User: The target is PdhR, a transcriptional regulator from a Rhodospirillaceae bacterium. Where does this nanobody sit on it?

Target sequence: MTETAESKQSAVDPFRQVERATISDTIVAQIRELVTNGTLKPGDRLPSERDLCKRFAVGRTSVREALKPLITMGLLEGRIGSGTYVAAETGQFRKPLEWGLLGDLSGQDDLVEARHMLETNAAYWAALRAEPDNLTAIETTVQGMAESLRQPEHFQEFDANFHFEIARATQNKILFRLINVIRGQIQTWIGERLTLSSDRTEALAEISLNQHREVLAAIISGDGDAARDAMDRHIQTATRDLRGIAK

Starting nanobody: EVQLVESGGRLVRTGGSLRLSCAASGFTDGIAWSGWFRQAPGKEREVVAAINIAYGRTWHADSVKGRFTISRDNAKNTVYLQMNSLKPEDTAVYYCAAIVLDRAGKRLYYYWGQGTQVTVSS

The predicted pose of the binder on its target:
Amino acid sequence: MTETAESKQSAVDPFRQVERATISDTIVAQIRELVTNGTLKPGDRLPSERDLCKRFAVGRTSVREALKPLITMGLLEGRIGSGTYVAAETGQFRKPLEWGLLGDLSGQDDLVEARHMLETNAAYWAALRAEPDNLTAIETTVQGMAESLRQPEHFQEFDANFHFEIARATQNKILFRLINVIRGQIQTWIGERLTLSSDRTEALAEISLNQHREVLAAIISGDGDAARDAMDRHIQTATRDLRGIAK
Amino acid sequence: EVQLVESGGRLVRTGGSLRLSCAASGFTDGIAWSGWFRQAPGKEREVVAAINIAYGRTWHADSVKGRFTISRDNAKNTVYLQMNSLKPEDTAVYYCAAIVLDRAGKRLYYYWGQGTQVTVSS
Repeated sequence: MTETAESKQSAVDPFRQVERATISDTIVAQIRELVTNGTLKPGDRLPSERDLCKRFAVGRTSVREALKPLITMGLLEGRIGSGTYVAAETGQFRKPLEWGLLGDLSGQDDLVEARHMLETNAAYWAALRAEPDNLTAIETTVQGMAESLRQPEHFQEFDANFHFEIARATQNKILFRLINVIRGQIQTWIGERLTLSSDRTEALAEISLNQHREVLAAIISGDGDAARDAMDRHIQTATRDLRGIAK
Repeated sequence: EVQLVESGGRLVRTGGSLRLSCAASGFTDGIAWSGWFRQAPGKEREVVAAINIAYGRTWHADSVKGRFTISRDNAKNTVYLQMNSLKPEDTAVYYCAAIVLDRAGKRLYYYWGQGTQVTVSS
């Protein structure tokens, strides 16, 4: 039994059915939205199952059915005896990259190469796409580095934020997330290798600061090729220092 | 010696149009971005529009998109803000700003004009 759309207007949307949102599907969609729009941040603890039942006005089975796929997809992380947490931004890529990073140190060349490809192009796109607030955020991280030359842990935080804000300035959410996954693994490696004296650490920080200023200036100028080239030089120097020597 | 001089602010009716100018003088080559900020009474200064001087790329705040247009005339070292369909909430002091890179590209300098008053009446 079929009607033409023009002679009637019958079932305006007569798809075979199966479209339905269960209560648990609705909960999944709501939690996913809160995570993706930033209302729930990585590391945040979710309300307990009991509290979620109250907030969603649903039964316990529906809450449990919603949490399972969110954990399986890597958006949430269950911790036995401690509750459910928003996964770090690297949750769904974290384990494969940890295996690559924790393996033979000479075997981490692929991860470093992937970082190089992603971050040099992020600088290129940031130069073309950054908005005023992005430029201000990147500059603030460089200023923080300049004020932290003798405080290596603060310097490293501003350095991580510099790359984070450049990735954000690309206006590409996928590129931003990929860079954060890669940098999370590299940051662990950096922390394990950086054991220099304070005087030598300050000298390295000063060199790094100058390179960050070159990247920032290229991004502000709007020259994508210059920004890519400046970031390329920065990453090559940083990678070489982390390996100790060009061995 | 470096100066940014705004002009063109005045009283206009709702729905009216106004063009602001910002003339730059005393600068050597190196203005990277220029833009317009505004500050309404009791509020924080906010960026309204910006333009990359070398490449001409523009940005406009959501509150003014479609109504305001930033442009430049590099031969005159002047940046303009064309404001159309003005609303009472556009009432503010409008400031011109410039971001200048030093010759080595390692330091940023921010310069501000003195501001020009725009008042939109019903």

Expert: The modelled site is mostly helical, with adjoining loops, and draws on target stretches A127 to Q143 and R213 to D223. Numbering is sequential along each chain, with no antibody scheme; here, residues numbered 127 or higher are the target's and the rest are the binder's. All structures and outcomes are computed, and none has been checked by experiment.

User: With the starting design as the current lead, what does N52H in CDR2 do?

Expert: It brings a large predicted loss. N52 hydrogen-bonds to the target backbone at I220 and S221, while the histidine variant cannot be placed reliably. The bulkier ring may not fit where the small amide does.

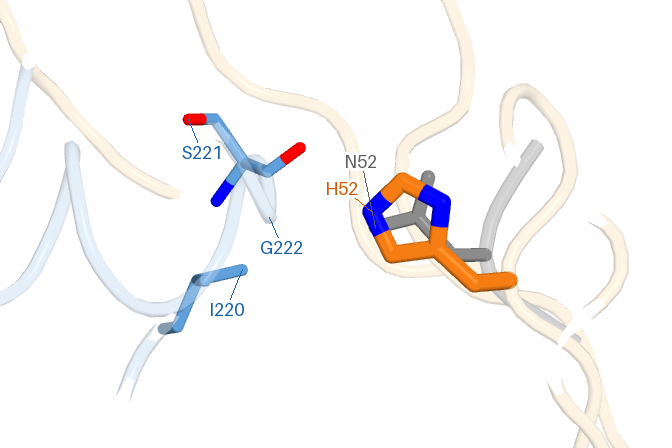
N52H beside target I220, S221 and G222, with the old side chain gray, the new one orange and target residues blue. Each close-up shows one of several predicted models, with close polar atoms joined by dashes; the text follows the consensus of the predictions, so the two can differ.

User: What about R57L, also in CDR2?

Expert: The modelled interaction gets much weaker. R57 rests against target L128 and hydrogen-bonds to the backbone of G222. Leucine's side chain cannot make that bond, a possible cause, though the variant has no dependable pose to inspect.

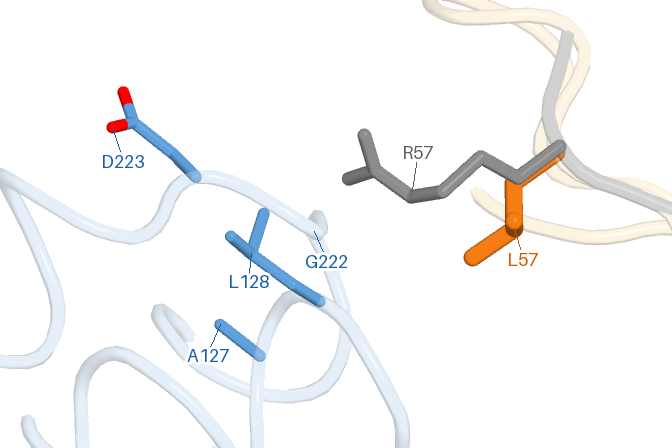
R57L laid onto the earlier design's pose, near target A127, L128, G222 and D223.

User: And W59H?

Expert: The prediction is about level. Histidine lies against target E131 and P132 just as tryptophan does, suggesting that a smaller ring suffices at this CDR2 position. Elsewhere, binder K106 picks up target R213, while binder Y110 lets go of E139. The current lead keeps W59.

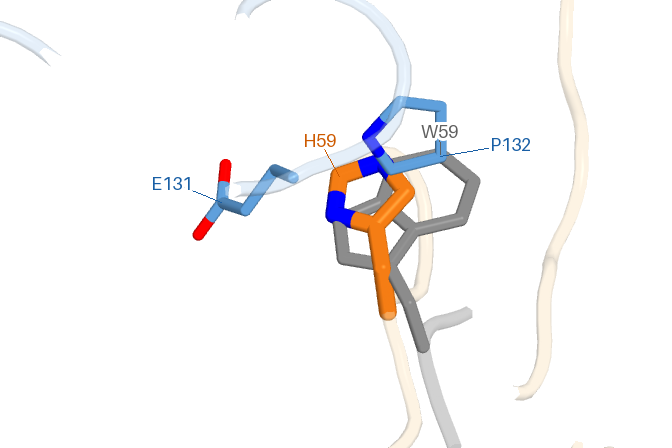
W59H next to target E131 and P132.

User: How does R57S fare?

Expert: The predicted loss is large, and the binder's placement is uncertain. Serine can form hydrogen bonds, but is probably too short to reach target G222 or cover L128 as arginine does.

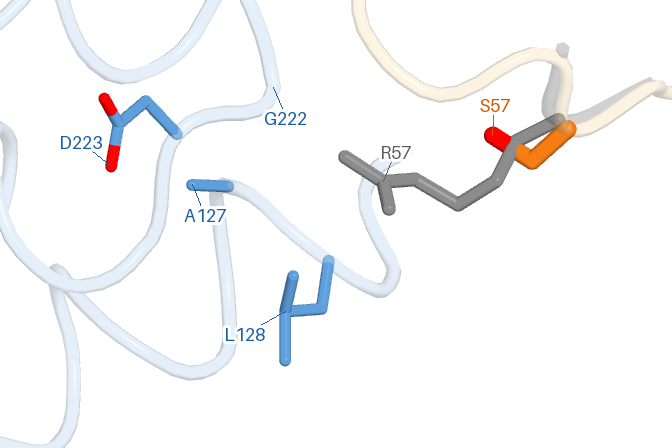
R57S overlaid on the earlier design's pose, with target A127, L128, G222 and D223.

User: What happens with W33V in CDR1?

Expert: It weakens the modelled interaction sharply. W33 contacts the hydrophobic target residues L135 and I220 and hydrogen-bonds to the I220 backbone. No trustworthy pose emerges for valine, which presumably suffers from lacking both the indole ring's reach and its NH donor.

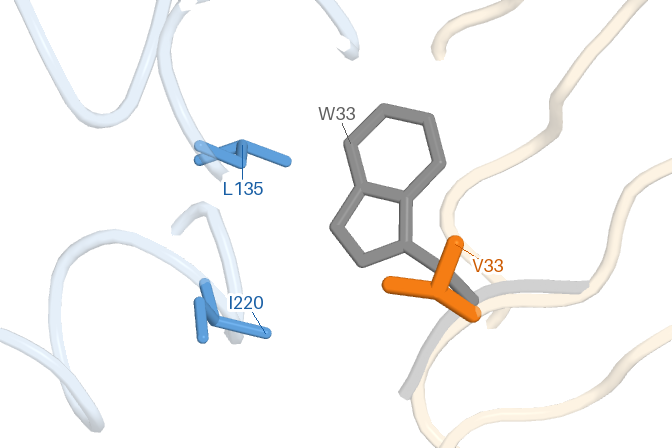
W33V placed on the earlier design's pose, beside target L135 and I220.

User: And Y55S in CDR2?

Expert: This gives a large predicted loss. Y55 lies along target S221, G222 and D223 and hydrogen-bonds to D223. Serine keeps a hydroxyl but probably cannot span that surface without the ring; its own contacts are unclear because the pose is unreliable.

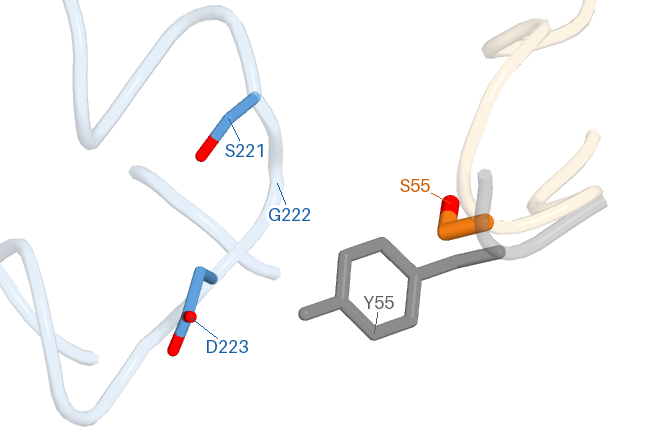
Y55S alongside target S221, G222 and D223.

User: What does K106Y do in CDR3?

Expert: It produces a predicted gain, and this variant becomes the current lead. Lysine only grazes target R213 and E214, whereas tyrosine settles against R213 and uses its own backbone to hydrogen-bond to Q143. Binder L101 gains contact with target I220, and binder R107 with Q143, although W33 loses its packing against I220 and Y110 its contacts with E139. An uncharged ring plausibly suits the positive R213 better than lysine does.

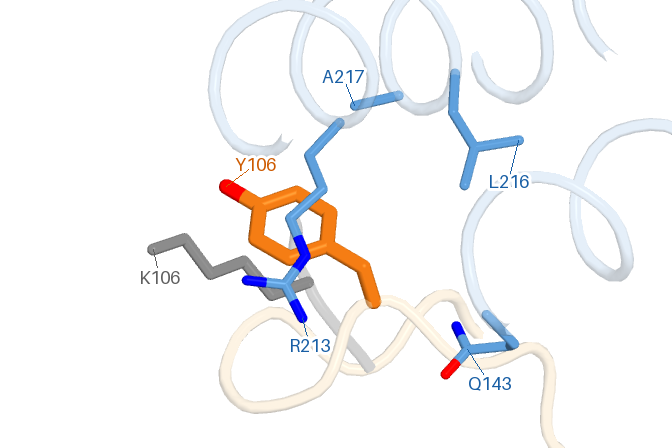
K106Y with the old binder laid onto the new pose, near target Q143, R213, L216 and A217.

User: With Y106 carried forward, what about Y55L?

Expert: The modelled interaction becomes far weaker. Leucine still touches target G222, but loses tyrosine's packing and hydrogen bond with D223. Together with the serine variant, this suggests that the position needs enough reach to cover the target loop.

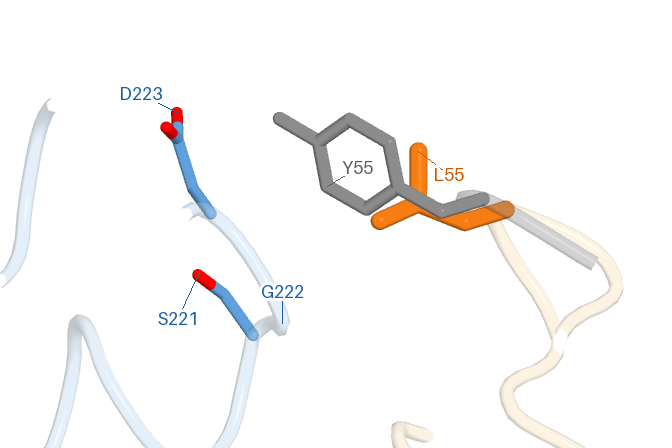
Y55L beside target S221, G222 and D223.

User: How does W33F compare?

Expert: A large predicted loss follows. Phenylalanine keeps contact with target L135 and adds packing against I220, and binder W59 gains a hydrogen bond to target E131. However, tryptophan's bond to the I220 backbone disappears. Neither phenylalanine nor valine has a side-chain donor, so hydrophobic contact alone seems insufficient here.

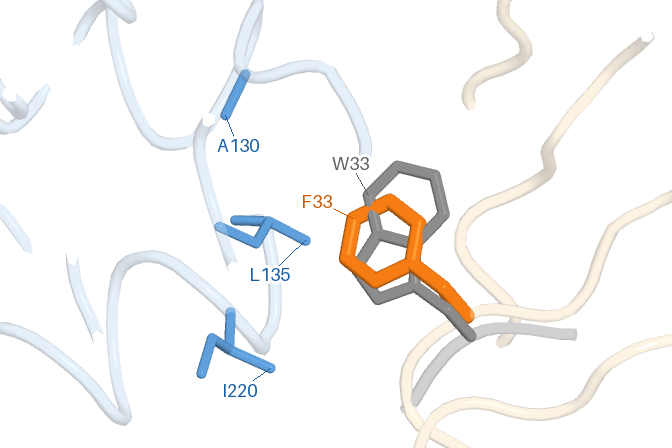
W33F among target A130, L135 and I220.

User: And Y106Q?

Expert: The modelled interaction gets weaker. Glutamine only brushes target R213 and lacks the backbone bond to Q143, which also loses its contact with binder R107. A flexible polar side chain may support this part of CDR3 less well than a ring.

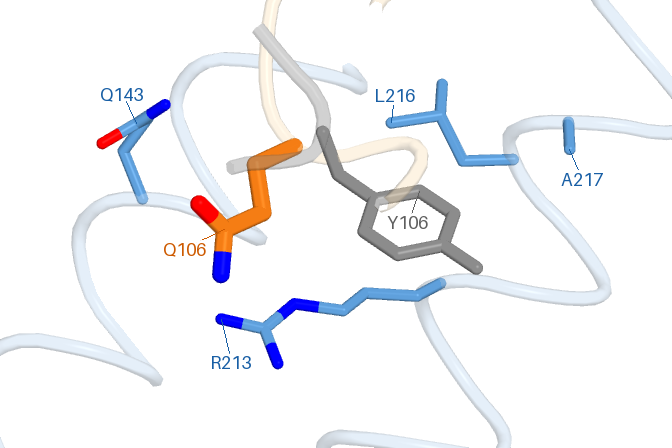
Y106Q near target Q143, R213, L216 and A217.

User: What about Y106L?

Expert: Predicted binding is essentially unchanged, so Y106 stays. Leucine sits against target R213 and E214 without the Q143 bond. Binder W33, V47 and R57 gain contacts with target I220, P132 and R129 respectively, while R57 loses its G222 bond and R107 its Q143 contact. These shifts may offset one another, and nonpolar bulk against R213 appears to serve without being aromatic.

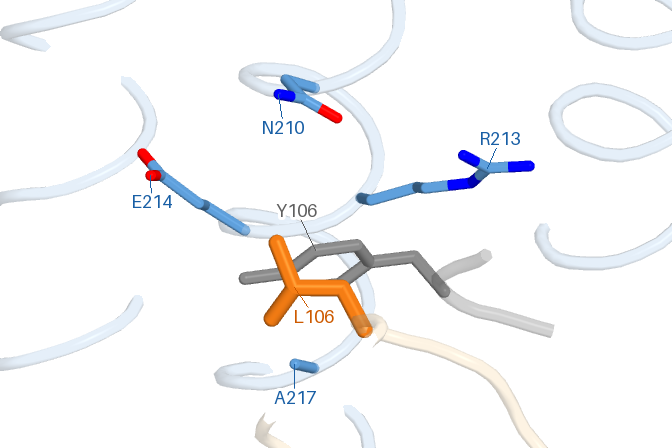
Y106L with the old binder overlaid on the new pose, near target N210, R213, E214 and A217.

User: What does the neighbouring edit G105T do?

Expert: The modelled interaction gets stronger, and T105 joins Y106 in the current lead. Both glycine and threonine merely skim target Q143 and R213, so their contacts do not explain the gain. Threonine might restrain the loop in a useful shape, but that is conjecture.

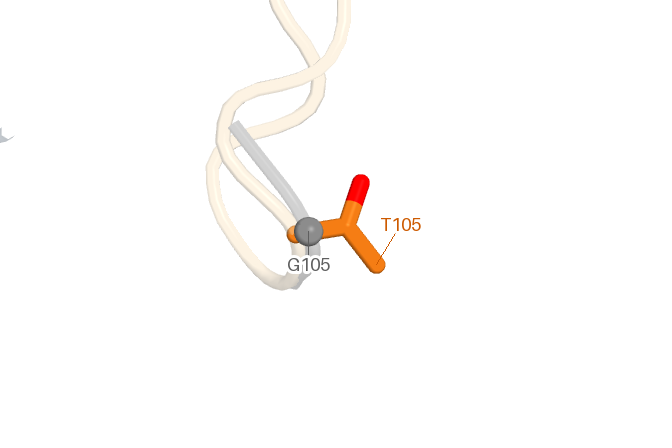
G105T, with no target residue close enough to be drawn.

User: On that background, how does R57F fare?

Expert: It comes out as a predicted loss. In the current lead, R57 leans on target L128 and hydrogen-bonds to the backbones of A127, L128 and G222. Phenylalanine touches L128 and G222 but makes none of those bonds. As with leucine and serine, the likely shortfall is a donor on a long side chain.

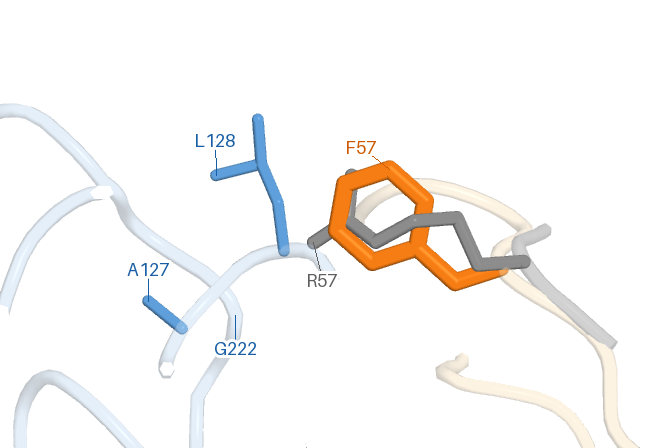
R57F next to target A127, L128 and G222.

User: And Y106E?

Expert: The predicted loss is large. Tyrosine's contacts with target R213 and A217 and its backbone bond to Q143 vanish, and glutamate lands against the likewise negative E214. Binder R107 loses Q143 and sits near the likewise positive R213. Binder L101 also loses I220, while Y110 trades its bond to T136 for contacts with E139. Charge repulsion probably compounds the lost packing.

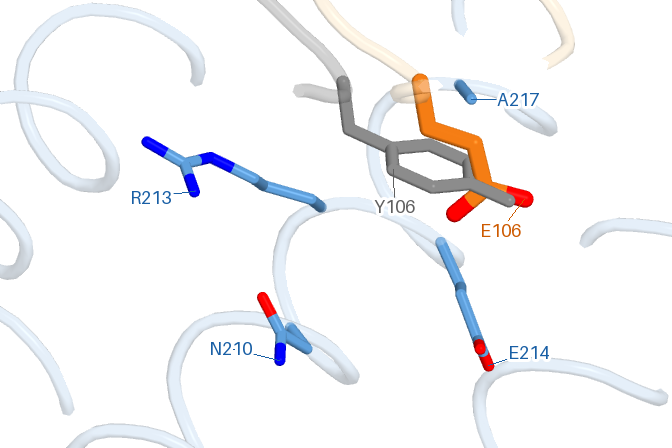
Y106E with the old binder placed on the new pose, near target N210, R213, E214 and A217.

User: Which design ranks highest overall?

Expert: The variant carrying G105T and K106Y, which shows a large predicted gain over the start. Confidence in its modelled interface is moderate.

Its sequence: EVQLVESGGRLVRTGGSLRLSCAASGFTDGIAWSGWFRQAPGKEREVVAAINIAYGRTWHADSVKGRFTISRDNAKNTVYLQMNSLKPEDTAVYYCAAIVLDRATYRLYYYWGQGTQVTVSS

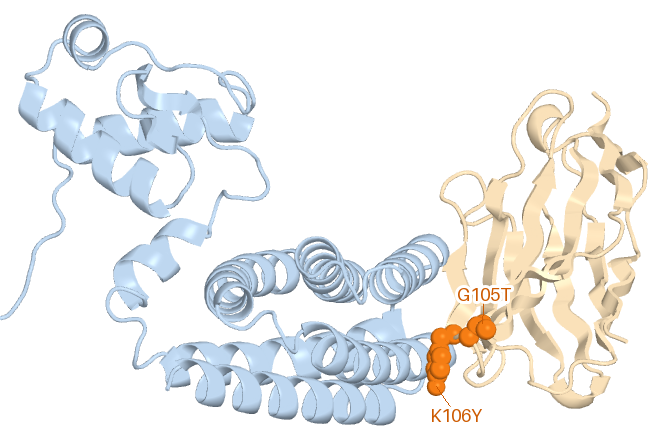
The whole final complex, with the target pale blue, the binder pale orange and the G105T and K106Y side chains as orange spheres.

User: What does this target want from a binder?

Expert: The predictions favor side chains that hydrogen-bond to the target's backbone: binder W33 to I220, the compact N52 to S221, and the long R57 to A127, L128 and G222. They also favor tyrosine at binder position 55, covering target G222 and D223, although its hydrogen bond is absent from the final model. Position 59 accepts either tryptophan or histidine against target E131 and P132.

In CDR3, they favor threonine over glycine at 105, and tyrosine or leucine at 106 against target R213. Binder L101 and L108 add hydrophobic contact around target I220, though no variant tests them.

The edits to avoid, by these predictions, are those that remove the donor at 33 or 57, shorten 55 or 57, put histidine at 52, or place a flexible polar or charged side chain at 106, especially a negative one beside target E214.